# Tuning a minibinder against a YabP/YqfC family sporulation protein

The starting design was a 92-residue minibinder, modelled with its first and third helices against the strands of an Enterocloster YabP/YqfC family sporulation protein.

Target sequence: MGENKKRQRAAALGLPGDVVYGDVLVSFVGNRSVYVENYRNILFYTDTLIRIQAKTCKVIIRGKQLQIAYFTGEAMKITGCIGALEFAV

Starting design: DKKSLLERFKEVFELFKEIEETIEKIREGKNVEENKKKLVKLLERAIELQDKAFKAMENANLSAKERKKFNIYKLVVEKGMETNLEALEELQ

Here is the predicted structure of the unmutated complex.
Amino acid sequence: MGENKKRQRAAALGLPGDVVYGDVLVSFVGNRSVYVENYRNILFYTDTLIRIQAKTCKVIIRGKQLQIAYFTGEAMKITGCIGALEFAV
Amino acid sequence: DKKSLLERFKEVFELFKEIEETIEKIREGKNVEENKKKLVKLLERAIELQDKAFKAMENANLSAKERKKFNIYKLVVEKGMETNLEALEELQ
């Protein structure tokens, strides 16, 4: 089943697209924590810059004292002083 | 030598960035044979720096908090290296 078909089917059933297509999900708790779900890979990790590969974009997080508190196959928690988040294609 | 553990891990990620850029050039058909040779050299260097970083971590007197932090760096490097080696295999 193609990607467009899956999206159309999920919409008809009322399911969010992110559940069906694995869109990256980014959730913030203030500027102190960010949760990233449905990511594919961590490309770069320092205390000031974290680059993450998602399906259709890269997620770039800039800040100070950045740490990945934990990560699993598809989810991670980042803590620190988060200054910016950018999506790049 | 004088490099901190954090600097050693940063060096590995700098190589991973260069590897990513080189893979992109190969996939775009830019200087493919030259960039394939460069990619192999970059991966060899990244393996060397990864091993040095992991050995430095093993030899360091780390607090429990530092150990947890650098264990995450190690896991991220291990996953990134696996991904880069799979990409090389795919391009050959």
């Amino acid at each position: 089943m193609g990607e467009n078909k899956k999206r159309q089917r999920a919409a008809a059933l009322g399911l969010p697209g992110d559940v069906v297509y694995g869109d990256v999900l980014v959730s913030f708790v203030g500027n102190r924590s960010v949760y990233v779900e449905n990511y594919r890979n961590i490309l770069f990790y320092t205390d000031t810059l974290i680059r993450i590969q998602a399906k259709t974009c890269k997620v770039i997080i800039r800040g100070k004292q950045l740490q990945i508190a934990y990560f699993t196959g598809e989810a991670m928690k980042i803590t620190g002083c988060i200054g910016a988040l950018e999506f790049a294609v | 030598d004088k490099k901190s553990l954090l600097e050693r891990f940063k060096e590995v990620f700098e190589l991973f960035k260069e590897i990513e850029e080189t893979i992109e050039k190969i996939r775009e058909g830019k200087n493919v044979e030259e960039n394939k040779k460069k990619l192999v050299k970059l991966l060899e260097r990244a393996i060397e720096l990864q091993d040095k970083a992991f050995k430095a971590m093993e030899n360091a007197n780390l607090s429990a908090k530092e150990r947890k932090k650098f264990n995450i760096y190690k896991l991220v490097v291990e996953k990134g290296m696996e991904t880069n080696l799979e990409a090389l295999e795919e391009l050959q």

Helix 1 lay along the target's Phe44, Tyr45 and Thr46 and formed salt bridges to its Arg51 and Lys58. Helix 3 covered the target's Asn41, Ile42, Tyr45, Ile68 and Phe71.

All structures, and all gains or losses in binding, were computed rather than measured. Each mutant was built from and compared with the best design so far, called the parent sequence. Swaps always refer to binder residues.

## 1. Lys10Phe, Phe13Leu, Tyr73Phe

With these swaps applied, predicted binding was greatly reduced. No reliable pose emerged. In the parent sequence, Lys10 met the target's Thr46, Phe13 its Phe44 and Tyr45, and Tyr73 its Tyr45. Leucine may have covered that aromatic pair poorly, although no swap was tested alone.

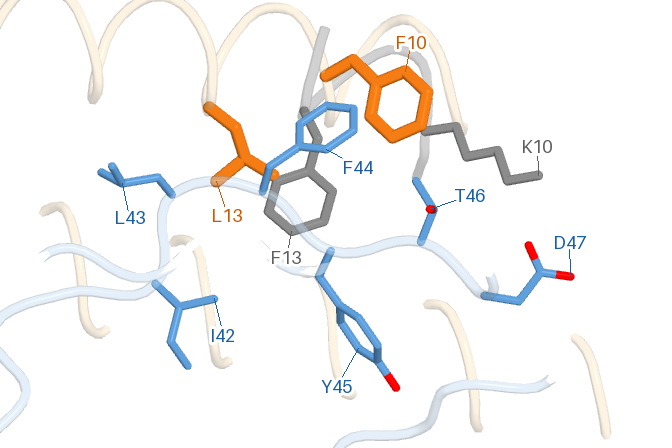
Phe13Leu and Lys10Phe near target Phe44, Tyr45 and Thr46, with old side chains gray, new ones orange and target residues blue. In every panel, a dashed line is a polar contact in that particular model; the text follows the consensus of the predictions, so the two can differ.

## 2. Phe13Asp, Glu14Asn, Tyr73Asp

Introducing these swaps sharply decreased computed affinity. The model could not place the binder with confidence. All three original residues had rested on the target's Phe44 or Tyr45, and burying charged aspartates against those rings would probably be costly.

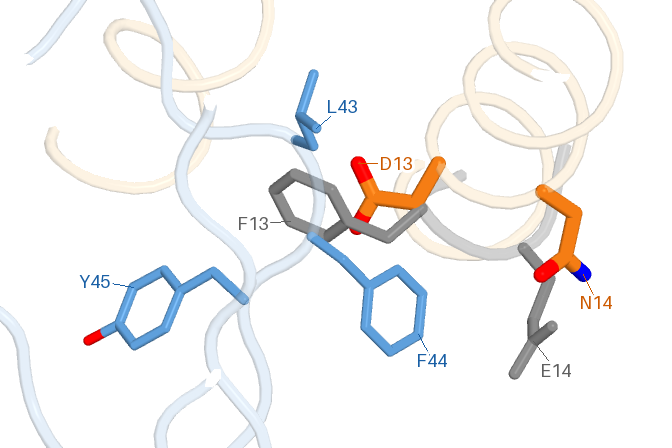
Phe13Asp and Glu14Asn beside target Leu43, Phe44 and Tyr45.

## 3. Lys10Val, Glu20Thr, Tyr73Trp

This mutant was predicted to stick far worse than the parent sequence. Its pose was uncertain. Threonine lacked the charge with which Glu20 had paired with the target's Arg51 and Lys58, and tryptophan added bulk where Tyr73 had met the target's Tyr45. Either might have contributed.

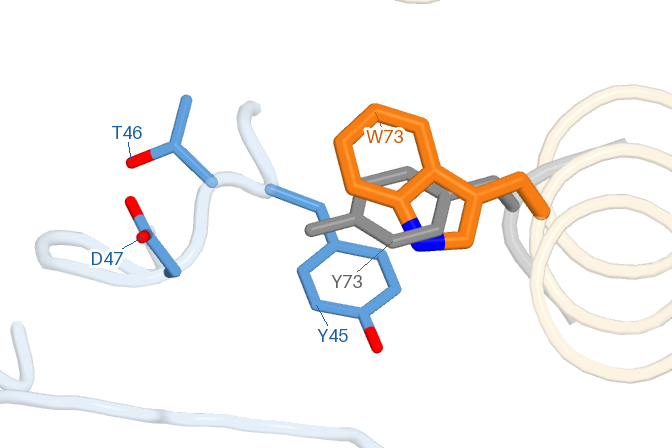
Tyr73Trp beside target Tyr45, Thr46 and Asp47.

## 4. Glu14Arg, Glu20Gln, Thr83Ile

This form was modelled to grip much less tightly. It found no dependable pose. The swaps reversed a charge beside the target's Phe44, neutralized the partner of its Arg51 and Lys58, and removed a hydroxyl beside its Asn41. A more positive helix 1 may have suited those basic residues poorly.

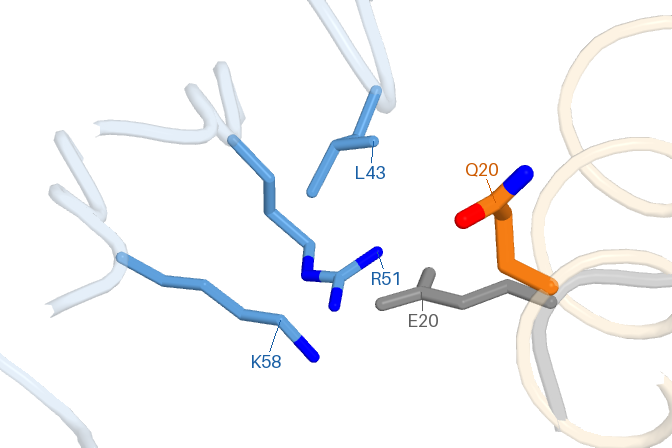
Glu20Gln overlaid on the parent sequence's pose, near target Leu43, Arg51 and Lys58.

## 5. Glu14Met, Ile72His, Val76Met

With these swaps, binding was expected to fall steeply. No convincing complex formed. Ile72 had touched the target's Ile68 and Phe71, and Val76 its Ile42, Tyr45 and Phe71. Polar histidine or a longer side chain at 76 may have disturbed this hydrophobic cluster.

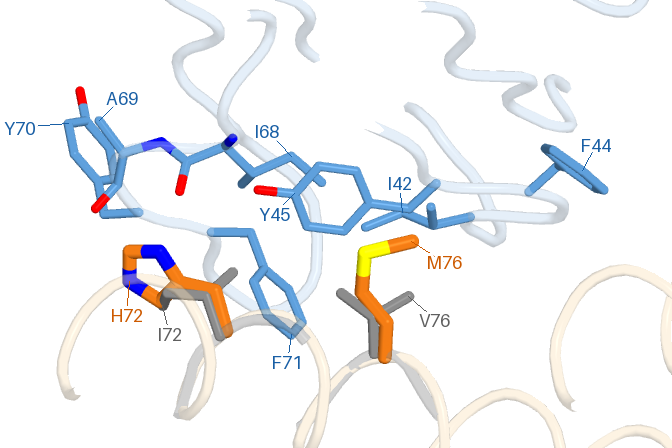
Val76Met and Ile72His overlaid on the parent sequence's pose, near target Ile42, Tyr45, Ile68 and Phe71.

## 6. Leu6Val, Phe13Tyr, Lys69Phe

These swaps greatly lowered predicted affinity. The binder's placement was unresolved. Leu6 had only grazed the target's Asp47, and Lys69 had rested on its Gln67. Tyrosine added a hydroxyl at 13, perhaps awkward to bury against the target's Phe44 and Tyr45.

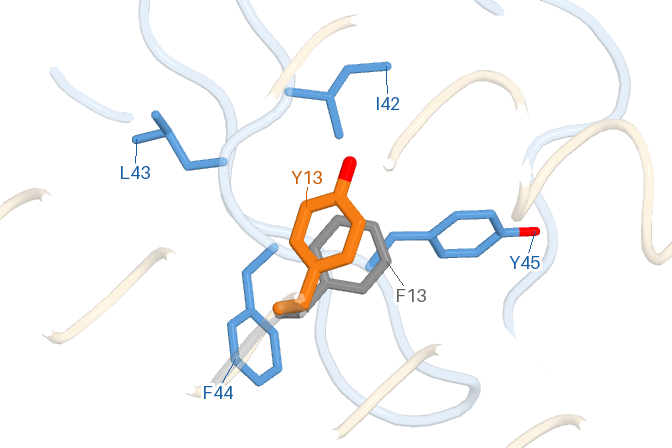
Phe13Tyr overlaid on the parent sequence's pose, near target Phe44 and Tyr45.

## 7. Asp1Ser, Glu20Gln, Tyr73His

The binder bearing these swaps was predicted to stick worse than the parent sequence. Its pose shifted. Position 1 made no lasting contact before or after, and His73 still touched the target's Tyr45. Gln20 lost the salt bridges and found no steady replacement, a plausible cost in this setting.

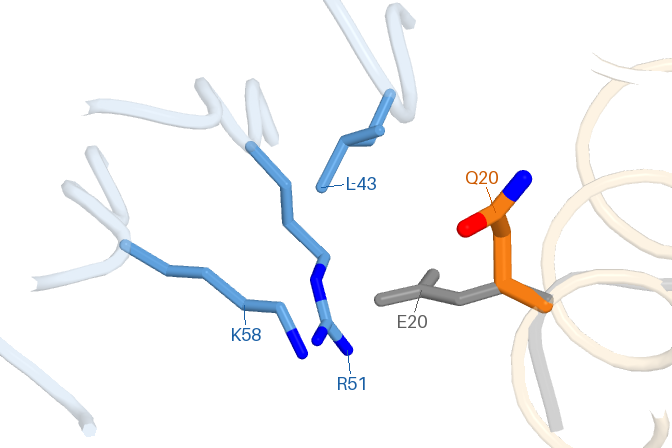
Glu20Gln near target Leu43, Arg51 and Lys58.

## 8. Glu20Gln, Ile72Val

This form had a much weaker computed grip. No trustworthy pose was found. Removing the charge at 20 while shortening the side chain facing the target's Ile68 and Phe71 may have loosened both helices at once.

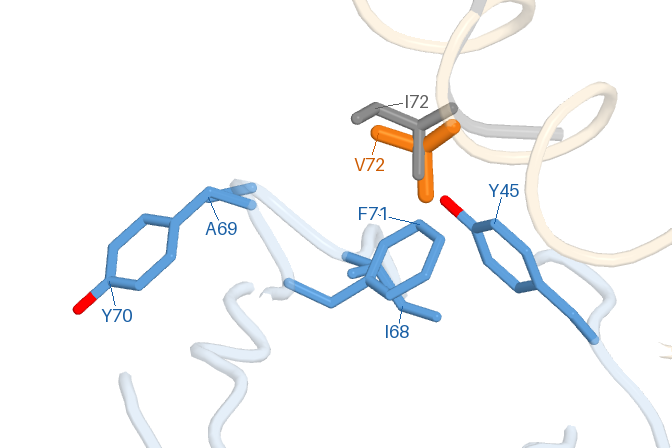
Ile72Val overlaid on the parent sequence's pose, near target Tyr45, Ile68 and Phe71.

## 9. Lys17Glu, Tyr73Lys

With this pair applied, predicted binding was reduced. Lys17 had only brushed the target's Phe44 and Arg51, whereas Glu17 lay against the first and formed a salt bridge with the second. Lys73 kept contact with the target's Tyr45. These contacts did not explain the loss.

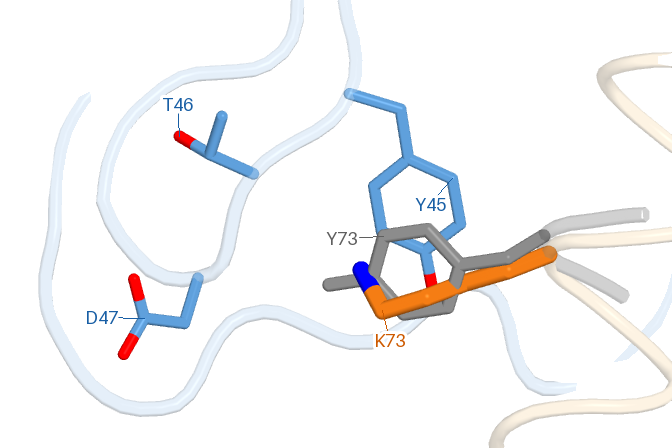
Tyr73Lys beside target Tyr45, Thr46 and Asp47.

## 10. Lys10His, Lys17Met, Tyr73Asn

Introducing these swaps left computed affinity about unchanged. Position 10 moved from the target's Thr46 to its Phe44, Met17 settled against its Phe44 and Arg51, and Asn73 still met its Tyr45. Gains and losses may have cancelled, so the parent sequence was kept.

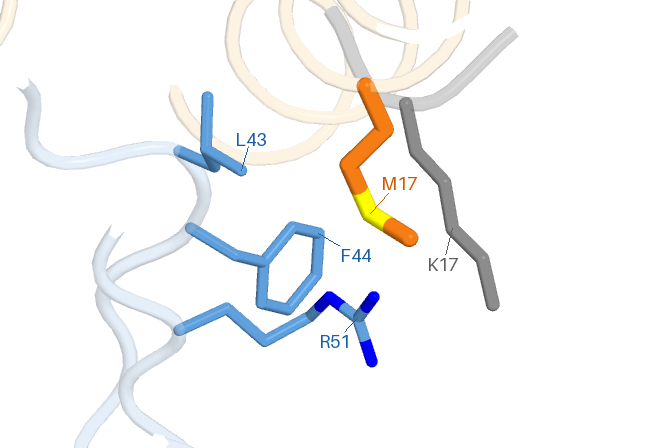
Lys17Met beside target Leu43, Phe44 and Arg51.

## 11. Lys10Leu, Phe13Ala

This mutant was expected to stick far worse than the parent sequence. The model gave no credible pose. Alanine removed the ring that had spanned the target's Phe44 and Tyr45, probably leaving a gap that leucine at 10 could not fill.

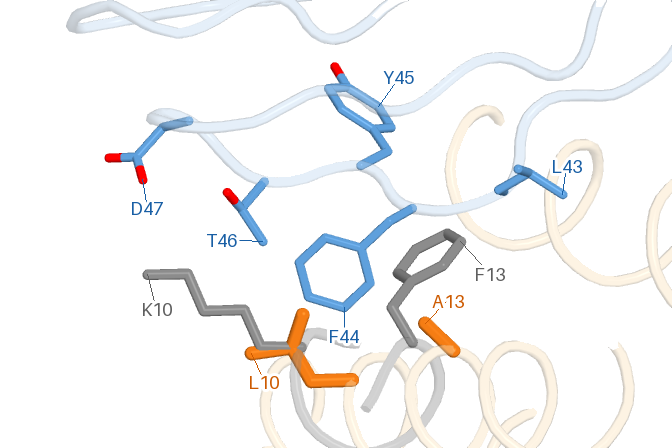
Phe13Ala and Lys10Leu near target Phe44, Tyr45 and Thr46.

## 12. Lys10Glu, Lys69Tyr, Tyr73Phe

This form was predicted to grip far less tightly. Its position was again uncertain. The swaps removed lysines beside the target's Thr46 and Gln67 and a hydroxyl beside its Tyr45. Glu10 might have repelled the target's nearby Asp47, but the cause remained unclear.

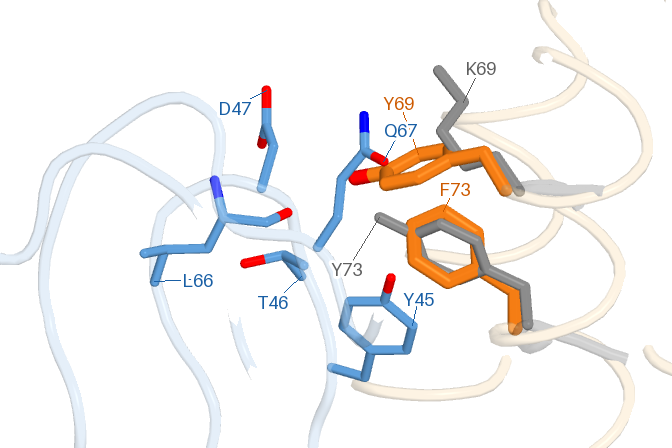
Tyr73Phe and Lys69Tyr overlaid on the parent sequence's pose, near target Tyr45 and Gln67.

## 13. Glu14Leu, Lys17Met, Ile72Met

With these swaps applied, predicted binding was greatly enhanced. Leu14 replaced a charge against the target's Phe44. Met17 turned a glancing touch into packing on the target's Leu43, Phe44 and Arg51. Met72 kept the target's Ile68 and Phe71 and also reached its Tyr45. Elsewhere, the binder's Glu20 gained contact with target Gln53, and its Asn84 hydrogen-bonded to target Asn41.

Fuller hydrophobic coverage was the likely reason, though no single swap could be credited. All three were carried into the new parent sequence.

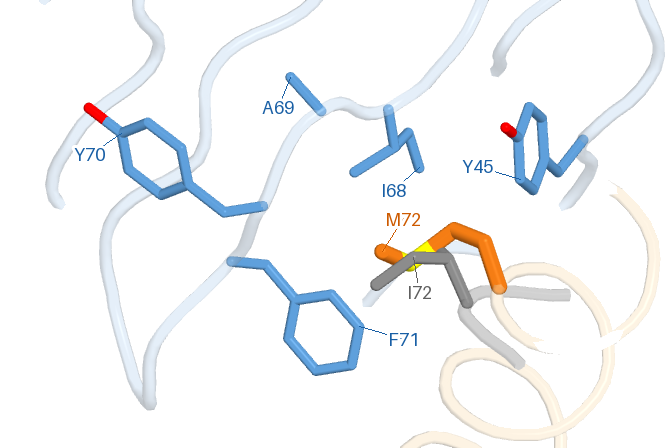
Ile72Met beside target Tyr45, Ile68 and Phe71.

## 14. Glu20Gln, Lys79Phe

Introducing this pair increased computed affinity. Lys79 had touched only the target's Phe71, while Phe79 also reached its Tyr39, Asn41 and Ile42, plausibly supplying the gain. Glu20 had by now been resting on the target's Leu43 and Gln53 without its salt bridges, and Gln20 kept those contacts. That may explain why glutamine was tolerated here after appearing in weaker mutants earlier. Both swaps joined the parent sequence.

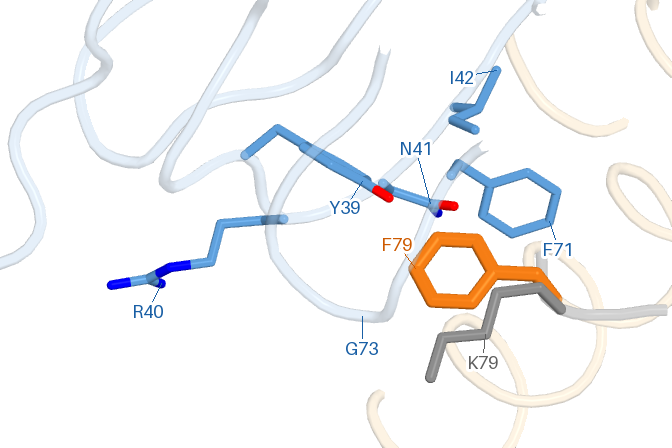
Lys79Phe near target Tyr39, Asn41, Ile42 and Phe71.

## 15. Gln20Leu, Met72Tyr, Phe79Leu

The binder bearing these swaps was predicted to stick far worse than the parent sequence. It adopted a different pose, with Leu20 on the target's Arg9 and Leu13, Tyr72 grazing its Gly14, and Leu79 lacking a steady partner. A rigid ring at 72 and a smaller residue at 79 may have spoiled the original fit.

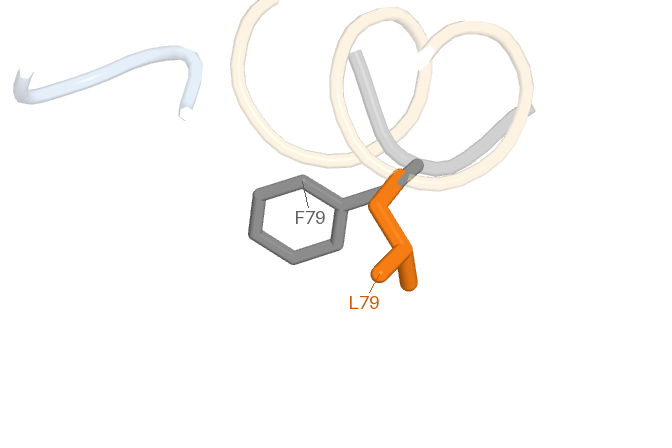
Phe79Leu, with the parent sequence overlaid on the mutant's pose and no target residues drawn.

## 16. Phe16Trp, Glu24Ile, Phe79Met

This form was modelled to grip much less tightly. Phe16 had packed against the target's Leu43, but Trp16 only skimmed it and Ile42. Ile24 lost the salt bridge to target Lys58, and Met79 held only target Ile42 and Phe71. The binder's Gln20 and Thr83 also lost target Gln53 and Asn41, respectively, suggesting that both helices had loosened.

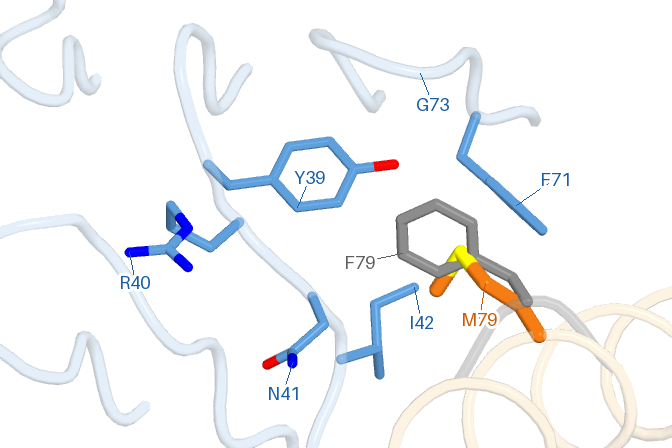
Phe79Met near target Tyr39, Asn41, Ile42 and Phe71.

## 17. Phe13Met, Glu24Asp, Phe79Leu

With these swaps applied, predicted binding was reduced. Met13 kept the target's Phe44 and Tyr45, and Asp24 kept the salt bridge to its Lys58. Leu79, however, lost the target's Tyr39 and Asn41, while the binder's Phe16 left target Leu43 and its Val76 left target Phe71. Smaller side chains apparently covered less of the surface.

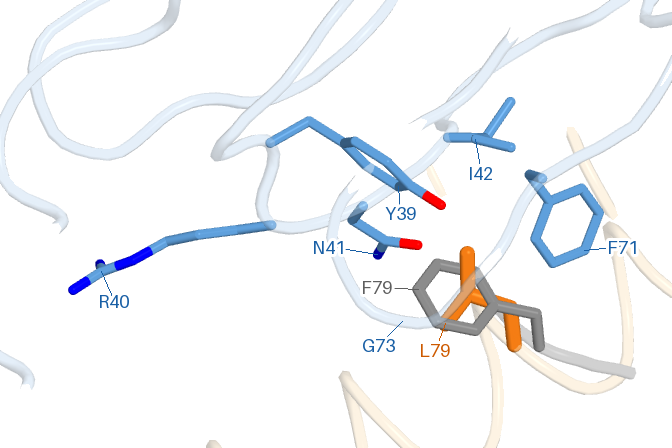
Phe79Leu near target Tyr39, Asn41, Ile42 and Phe71.

## The best design

Mutant 14 was the best overall, carrying Glu14Leu, Lys17Met, Glu20Gln, Ile72Met and Lys79Phe. It was predicted to bind far better than the starting design, with a confidently modelled interface.

Final sequence: DKKSLLERFKEVFLLFMEIQETIEKIREGKNVEENKKKLVKLLERAIELQDKAFKAMENANLSAKERKKFNMYKLVVEFGMETNLEALEELQ

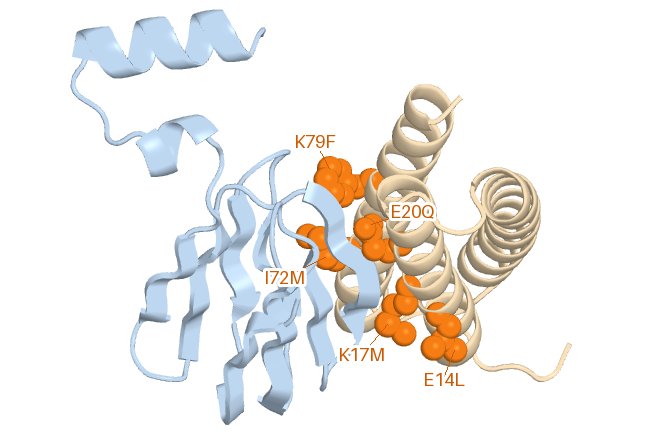
The final complex, with the target pale blue, the binder pale orange and side chains that differ from the start as orange spheres.

## What this target wants

The predictions favored broad hydrophobic coverage of the target's strands. On helix 1, that meant Phe13, Leu14, Phe16 and Met17 over the target's Leu43, Phe44 and Tyr45. On helix 3, it meant flexible Met72, compact Val76 and aromatic Phe79 around the target's Ile42, Tyr45 and Phe71, supported by Tyr73 and Leu75.

Polar binder residues completed the interface: an acid at 24 for target Lys58, Thr83 and Asn84 for target Asn41, and Gln20 for target Leu43 and Gln53.

The predictions argued against replacing Phe13, shrinking Phe79, putting valine or a ring at 72, or neutralizing Glu20 while it still formed salt bridges. Because swaps always came in groups, each of these preferences remained an inference.